Substitutions in a nanobody against a helix-turn-helix protein

The target, a helix-turn-helix type 11 domain-containing protein from Gammaproteobacteria: MSEHSKTKTSFYRRLYVAWLISQGANSVPKIIETTGMPRRTAQDTLAAIHELDIDMENTNGTYRVVNWGAVNQSWVDTHIQQIRNVLGYP

The starting nanobody (VHH): QWQLVESGGGLVQAGGSLRLSCTASGFTFSTYNSGWYRQTAGNEREWVAFILTDGFTLYADSVKGRFTISRDNAKNTVYLQMNSLKPEDTAVYYCATREVGYGGELSWGQGTPVTVSS

Modelled complex:
Amino acid sequence: MSEHSKTKTSFYRRLYVAWLISQGANSVPKIIETTGMPRRTAQDTLAAIHELDIDMENTNGTYRVVNWGAVNQSWVDTHIQQIRNVLGYP
Amino acid sequence: QWQLVESGGGLVQAGGSLRLSCTASGFTFSTYNSGWYRQTAGNEREWVAFILTDGFTLYADSVKGRFTISRDNAKNTVYLQMNSLKPEDTAVYYCATREVGYGGELSWGQGTPVTVSS
Repeated sequence: MSEHSKTKTSFYRRLYVAWLISQGANSVPKIIETTGMPRRTAQDTLAAIHELDIDMENTNGTYRVVNWGAVNQSWVDTHIQQIRNVLGYP
Repeated sequence: QWQLVESGGGLVQAGGSLRLSCTASGFTFSTYNSGWYRQTAGNEREWVAFILTDGFTLYADSVKGRFTISRDNAKNTVYLQMNSLKPEDTAVYYCATREVGYGGELSWGQGTPVTVSS
């Protein structure tokens, strides 16, 4: 049985991509290179981040996190290994 | 023949420094995403640092400000400079690489052990 629901993995993927952007891996090519995810997955994840009330700006394919909203950025920063493990990223 | 060889590990006192090297043979790093990972017994491998093909670097929170990843394409080598070492940095360190565009699995080195004594 999978240890993680699709709801959790979808939520963690949005957190991870937002974190990558905040660290400067802030374009679709950089997100793909860092994670190995398909381009469509990266694009769909980027399009869905605002559903967490995380505000982002896109300037010619370069993203910036404007506001993390209700998401605790410090928790994301300190739990990135857990997030990567849930997503299956080595 | 393709391979990755790590070197530079050893025993060091807390507060000390080590520089790890990962040298590739049979391919060149210039088209590869590279990284360092570490593993303690009984635990999953933990990501430490990435260097992307354009030279952009990322670090795990636990090593930021202390570790620096770099690449020398002329020597076909990726480095990890580890400063201000702590006992919790004790692990076997692995380099891994993945060619951009293969959508692929990481290729791993054999590992180099690092022990940081208190």

Residues are numbered sequentially along each chain. The site is mostly helical. The binder's CDR2 lies across target Q23, G24, A25, K30, E33 and T34, while its framework meets target W19, Q81, R84 and P90. All structures and outcomes here are a computer model's predictions of binding, and none is measured.

The first mutant combines N33->H, D54->W, F56->V and R98->E. Binder N33 hydrogen-bonds to the backbone of target E33, D54 forms a salt bridge with target K30, F56 rests on target G24 and A25, and R98 grazes target E33 through G36. The predicted effect is strongly negative. The model cannot place this mutant with confidence. Removing the salt bridge may contribute, but the four substitutions cannot be separated.

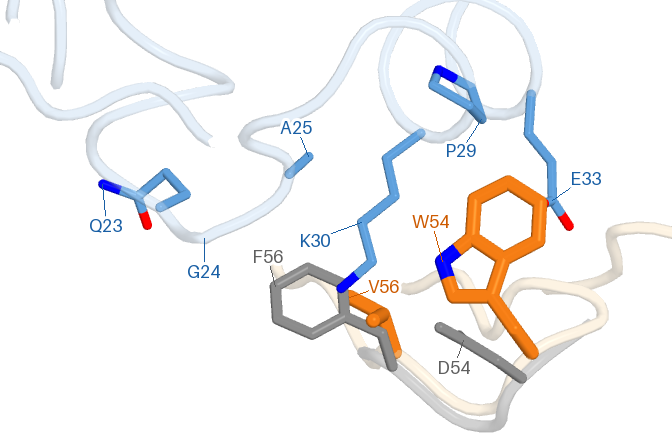
D54->W and F56->V overlaid on the earlier pose near target G24, A25 and K30, with old side chains gray, new ones orange and target residues blue. Here and below, any dashes link polar atoms that lie close in one sampled model; the text follows the consensus of the predictions, so the two can differ.

Next, L52->Y is paired with F56->Y. Binder L52 lies against target K30 and E33, and F56 covers target G24 and A25. This mutant is much less likely to bind, by the model. No reliable pose emerges, so it is unclear which tyrosine is the harder to accommodate.

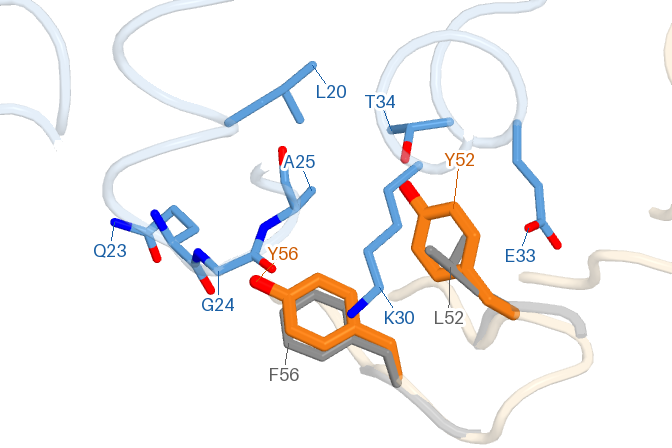
L52->Y and F56->Y overlaid on the earlier pose near target G24, A25, K30 and E33.

F56->L replaces only the ring over target G24 and A25. It comes out ahead in the prediction and becomes the best design so far. Leucine touches the same residues, while binder E44 loses its hydrogen bond to target N85. The contacts do not explain the gain, but this small loop patch evidently needs no aromatic partner.

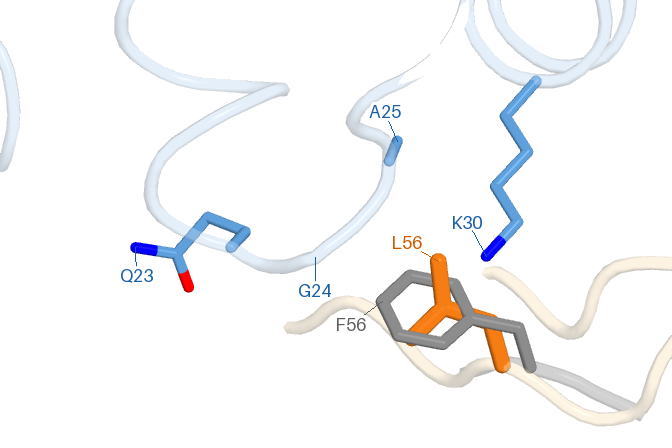
F56->L beside target Q23, G24 and A25.

L52->D changes a leucine that now leans on target E33. The substitution is expected to hurt badly, and the model finds no dependable binding position. A likely reason is that it trades a nonpolar contact for a negative charge beside the target's glutamate.

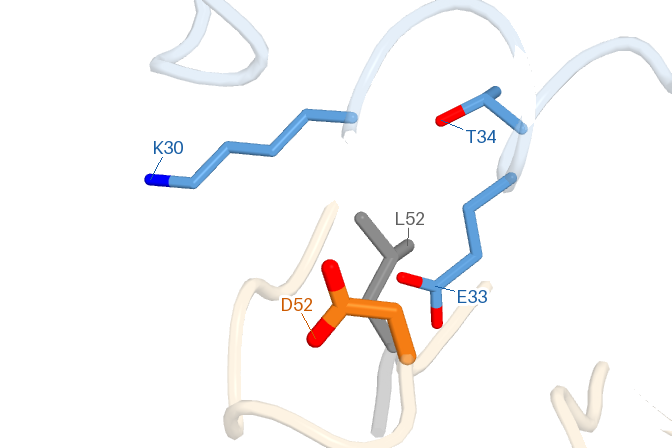
L52->D superimposed on the earlier pose, with target K30, E33 and T34.

Another mutant joins L52->D to L56->F, E99->K and Y102->F. Binder L52 touches target E33, L56 touches target G24 and A25, and Y102 touches target P38, while E99 has no consistent partner. The prediction puts it far behind. Its pose is uncertain, and since aspartate at 52 does similar harm alone, little can be learned about the CDR3 substitutions.

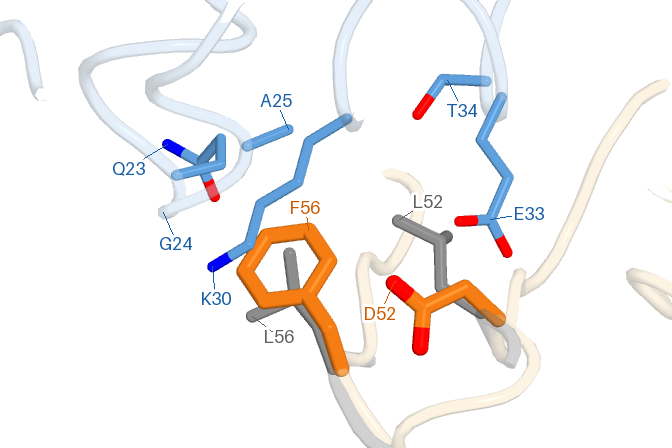
L56->F and L52->D superimposed on the earlier pose, with target G24, A25, K30 and E33.

N33->Y comes with L106->I. Binder N33 contacts target E33 and hydrogen-bonds to its backbone, and L106 sits on target P90. The pair is predicted to boost binding, and both are carried forward. Y33 stays against target E33 without the hydrogen bond, and I106 stays on target P90. Binder L52 gains target K30 and T34, and L58 gains target W19, while F50 leaves target T34. The broader ring may help seat the neighboring CDR2, though neither substitution is tested alone.

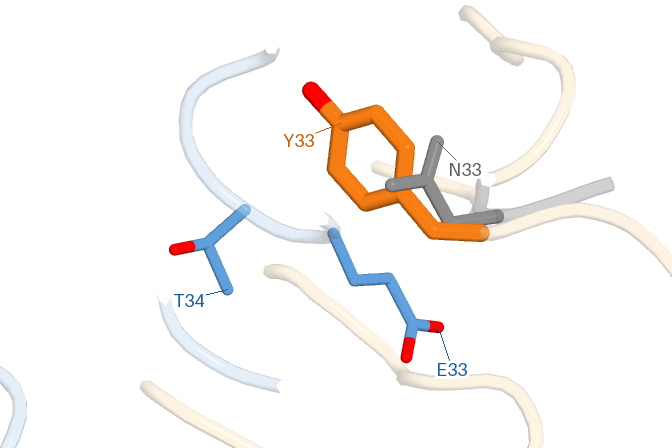
N33->Y beside target E33 and T34.

On this background, L52->D is combined with I106->L. Binder L52 spans target K30, E33 and T34, and I106 contacts target P90. By the model, binding becomes far less likely, with no trustworthy pose. The aspartate is the probable cause, given its effect alone.

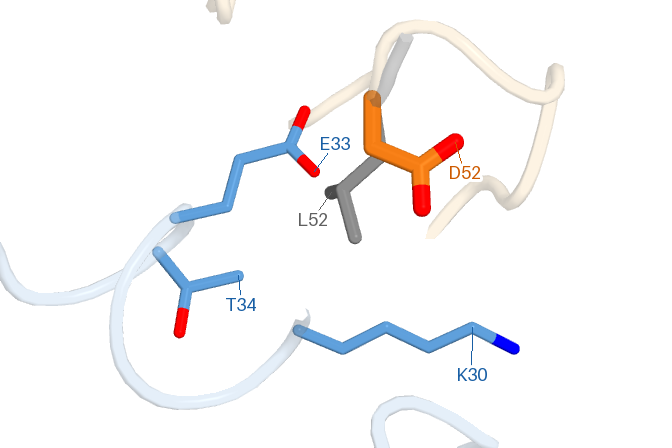
L52->D placed on the earlier pose among target K30, E33 and T34.

L52->P puts proline in place of that same leucine on target K30, E33 and T34. It is predicted to diminish binding sharply. The complex is not confidently modelled; proline has less reach and restricts the backbone, so it may distort CDR2.

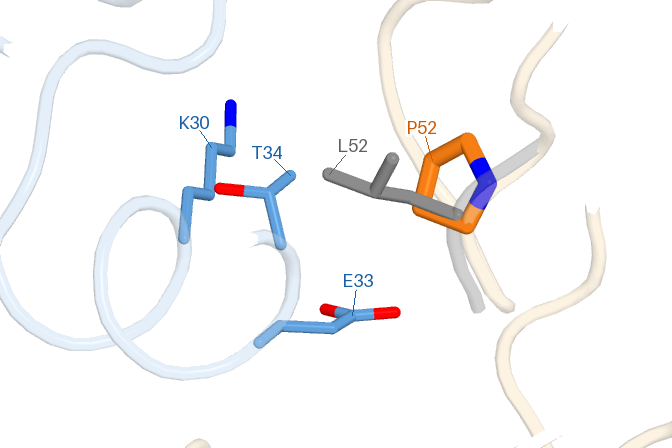
L52->P placed on the earlier pose among target K30, E33 and T34.

L56->I moves the branch point of the side chain covering target G24 and A25. The prediction is essentially unchanged, and leucine stays. Isoleucine keeps target G24 but not A25, while binder R98 gains a hydrogen bond to the backbone of target T34. These small shifts may offset each other.

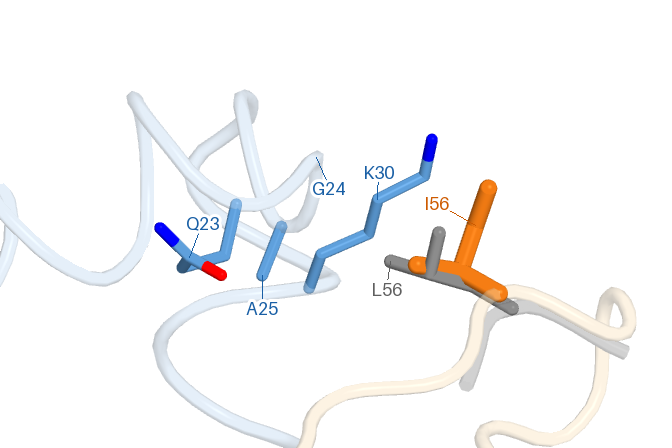
L56->I next to target G24 and A25.

A CDR2 mutant carries L52->F, T53->R, D54->G and L58->I. Binder L52 contacts target K30, E33 and T34, and T53 hydrogen-bonds to target E33 through both backbone and side chain. D54 pairs with target K30, and L58 lies on target W19 and Q23. The mutant comes out far behind in the prediction and has no settled pose. Removing the threonine hydroxyl and the aspartate charge together may strip the loop of its polar anchors, but no single substitution can be blamed.

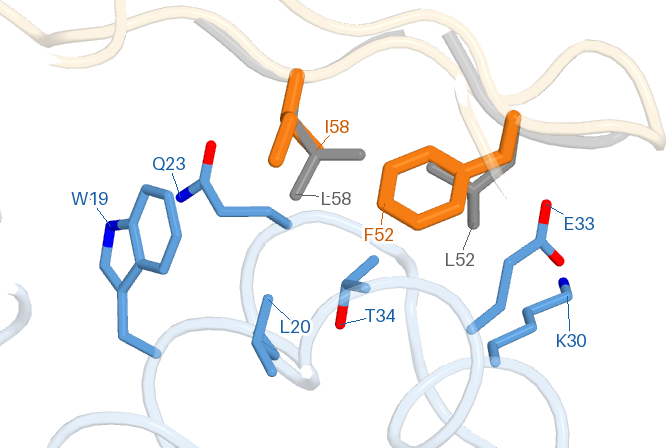
L52->F and L58->I overlaid on the earlier pose near target W19, Q23, K30 and E33.

Y33->N and D54->G alter the ring on target E33 and the salt bridge to target K30. Together they are expected to hurt a great deal. Binder N33 recovers its hydrogen bond to the target backbone, but G54 only brushes target E33 and the salt bridge is gone. Binder L52 also loses target K30, and L58 loses target W19. Both substitutions may matter, and glycine could loosen the loop as well as remove its charge.

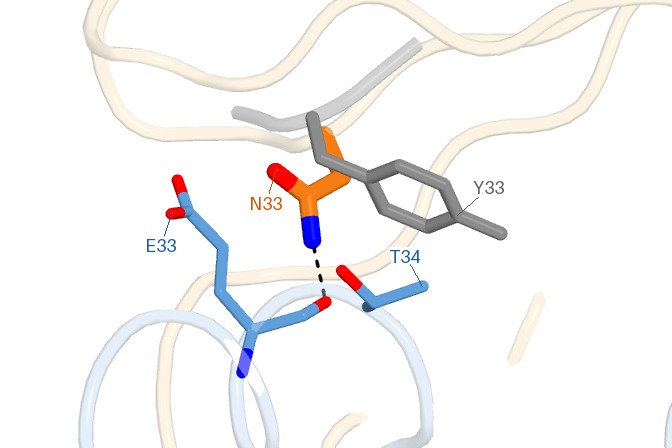
Y33->N beside target E33 and T34.

T53->N is tried with L58->Y. The threonine hydrogen-bonds to target E33, and the leucine rests on target W19 and Q23. The predicted effect is large and negative, with no reliable placement. Asparagine may miss the hydrogen-bond geometry, or tyrosine may crowd the target helix.

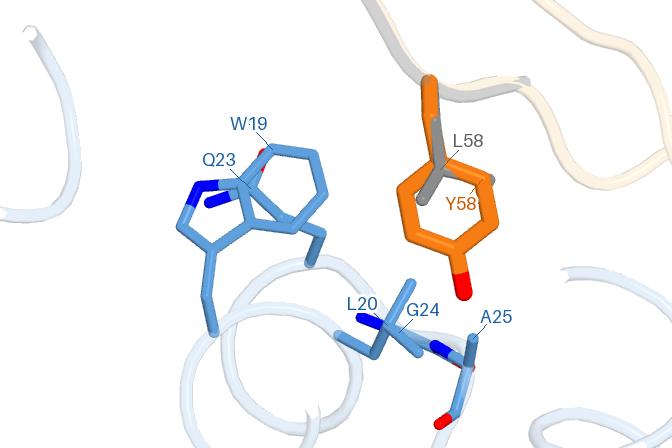
L58->Y overlaid on the earlier pose near target W19, L20 and Q23.

Y59->F and R98->Q change binder residues with only glancing contacts, Y59 to target W19 and R98 to target E33 through G36 and P90. The mutant comes out level in the prediction and is not kept. F59 still grazes target W19, and Q98 has no regular partner. Binder Y33 gains target T34, but Y37 loses its hydrogen bond to target P90 and L58 leaves target W19. Neither the hydroxyl nor the charge seems essential in this design.

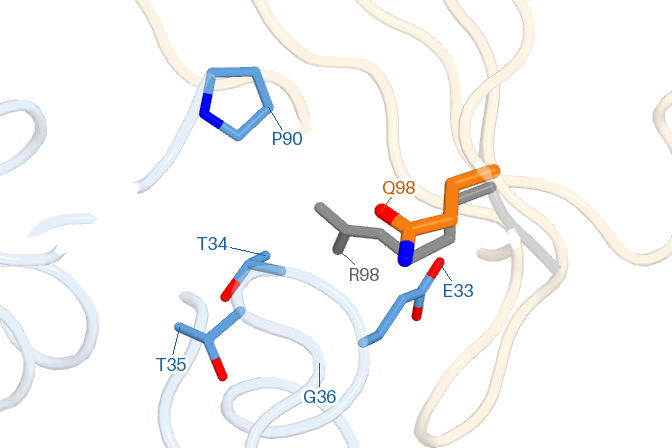
R98->Q with target E33, T34, T35, G36 and P90.

L52->Y by itself replaces the leucine on target K30, E33 and T34. This mutant is less likely to bind than the best design so far, by the model. Tyrosine keeps those partners, adds target A25 and hydrogen-bonds to target T34. Despite some gains elsewhere, binder F50, L58 and D61 lose target R84, W19 and T78, respectively. Accommodating the tyrosine may shift the binder at the expense of other parts of the interface.

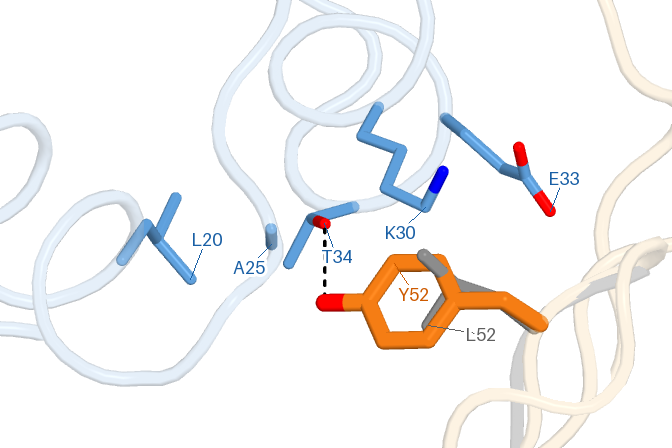
L52->Y among target A25, K30, E33 and T34.

L56->G removes the side chain over target G24 and A25. It is predicted to diminish binding. Glycine makes no lasting contact, and although binder L58 reaches target A25, L52 loses target T34. With leucine and isoleucine about equal and phenylalanine behind leucine, a medium aliphatic side chain appears to fit here best.

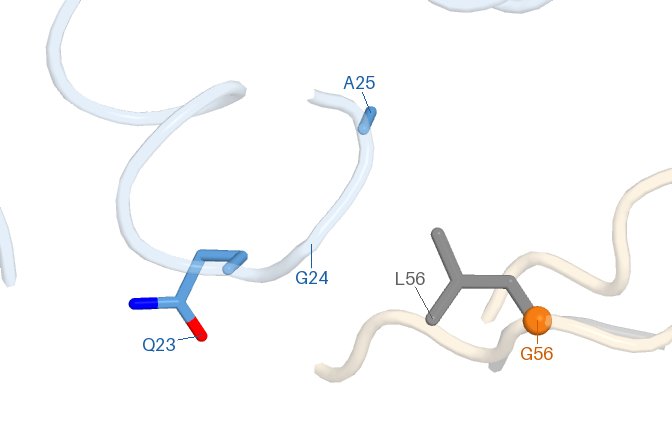
L56->G next to target Q23, G24 and A25.

The next mutant has F29->L, L52->F, V100->A and I106->L. Binder F29 has no steady partner, L52 lies on target K30, E33 and T34, V100 on target E33, and I106 on target P90. The predicted effect is positive, and all four enter the best design so far. F52 keeps the leucine's partners and adds target A25, while L29 stays off the interface and A100 and L106 only skim it. Binder Y33 and R98 gain hydrogen bonds to target T34, as Y37 and K64 lose theirs to target P90 and Q23. Phenylalanine may supply tyrosine's reach without a hydroxyl to accommodate. It is not isolated, however, and it does not rescue the earlier mutant that also alters T53, D54 and L58.

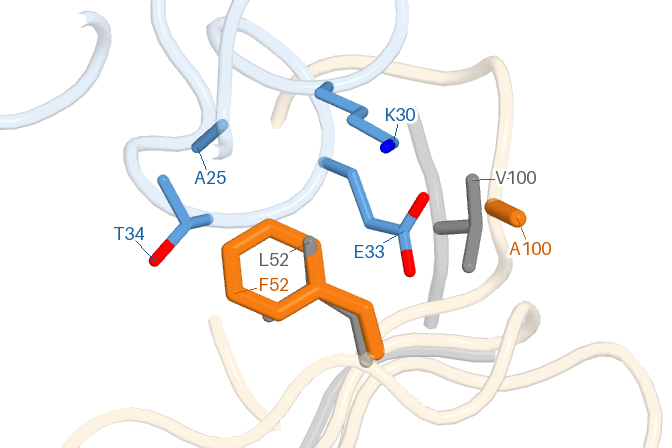
L52->F and V100->A with target A25, K30, E33 and T34.

Y102->F takes the hydroxyl from a CDR3 residue that lightly touches target I32. Predicted binding hardly moves, so tyrosine stays. F102 settles against target R39, a contact at the edge of the site that seems to add little.

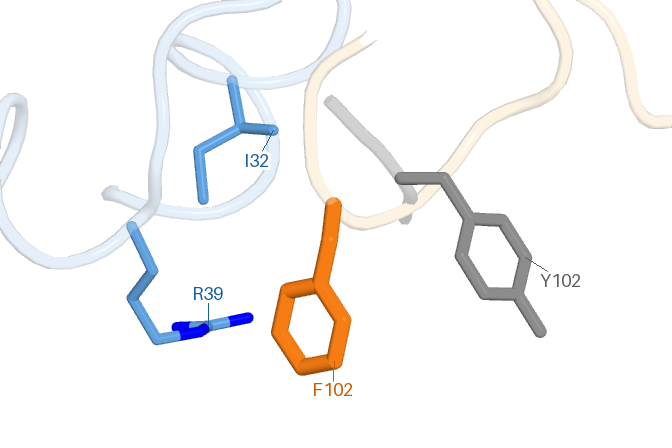
Y102->F near target I32 and R39.

F50->N and L58->G replace the ring on target R84 and the leucine on target W19 and Q23. The mutant falls far behind in the prediction. Neither new residue holds a contact, binder W47 loses target I80, and Y33's hydrogen bond and F52's contact with target T34 disappear. The two hydrophobic side chains probably support their neighbors too, though their separate shares are unknown.

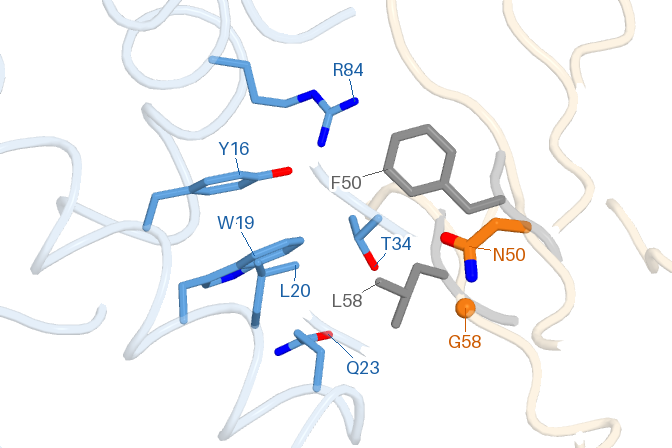
L58->G and F50->N with target W19, Q23, T34 and R84.

T53->S and L58->I change the hydrogen-bond partner of target E33 and the leucine on target W19 and Q23. The predicted effect is neutral, and neither is kept. Serine preserves the hydrogen bonds with less packing, and isoleucine keeps the leucine's partners, although binder F50 loses target R84. Retaining a small hydroxyl and an aliphatic side chain appears to be enough.

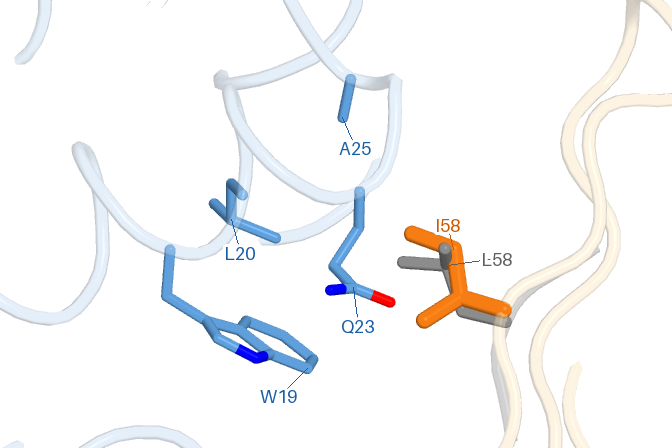
L58->I beside target W19, L20 and Q23.

The best design overall differs from the start by F29->L, N33->Y, L52->F, F56->L and V100->A, with position 106 back at leucine. It comes out far ahead of the start in the prediction, and its interface is modelled with confidence.

Its sequence: QWQLVESGGGLVQAGGSLRLSCTASGFTLSTYYSGWYRQTAGNEREWVAFIFTDGLTLYADSVKGRFTISRDNAKNTVYLQMNSLKPEDTAVYYCATREAGYGGELSWGQGTPVTVSS

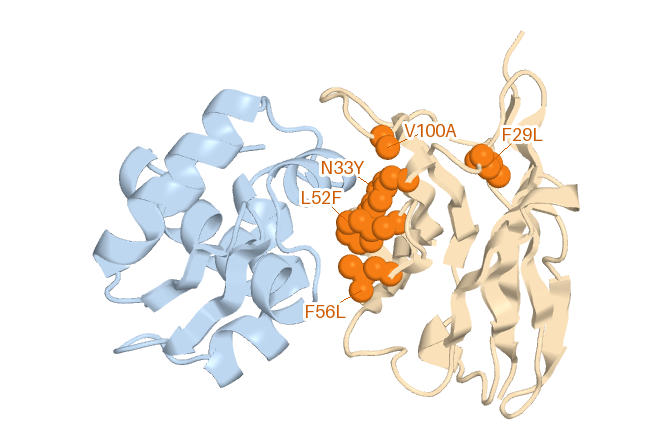
The final complex, with the target pale blue, the binder pale orange and side chains that differ from the start as orange spheres.

Against this target, the predictions favor a CDR2 that combines nonpolar packing with polar anchors. Binder position 52 suits phenylalanine or leucine against target K30, E33 and T34. Positions 56 and 58 suit leucine or isoleucine, the first over target G24 and A25 and the second on target W19 and Q23. The favored designs keep a small hydroxyl side chain at 53 for target E33 and aspartate at 54 for target K30. Around these, the best design has Y33 on target E33 and T34, F50 on target R84, W47 among target W19, I80, Q81 and R84, and Y37 and W108 on target P90.

The predictions disfavor aspartate or proline at 52 strongly, and tyrosine at 52 or glycine at 56 more moderately. Combinations that remove the D54 salt bridge, give up the hydroxyl at 53 or strip the hydrophobic side chains from 50 and 58 are also expected to hurt badly.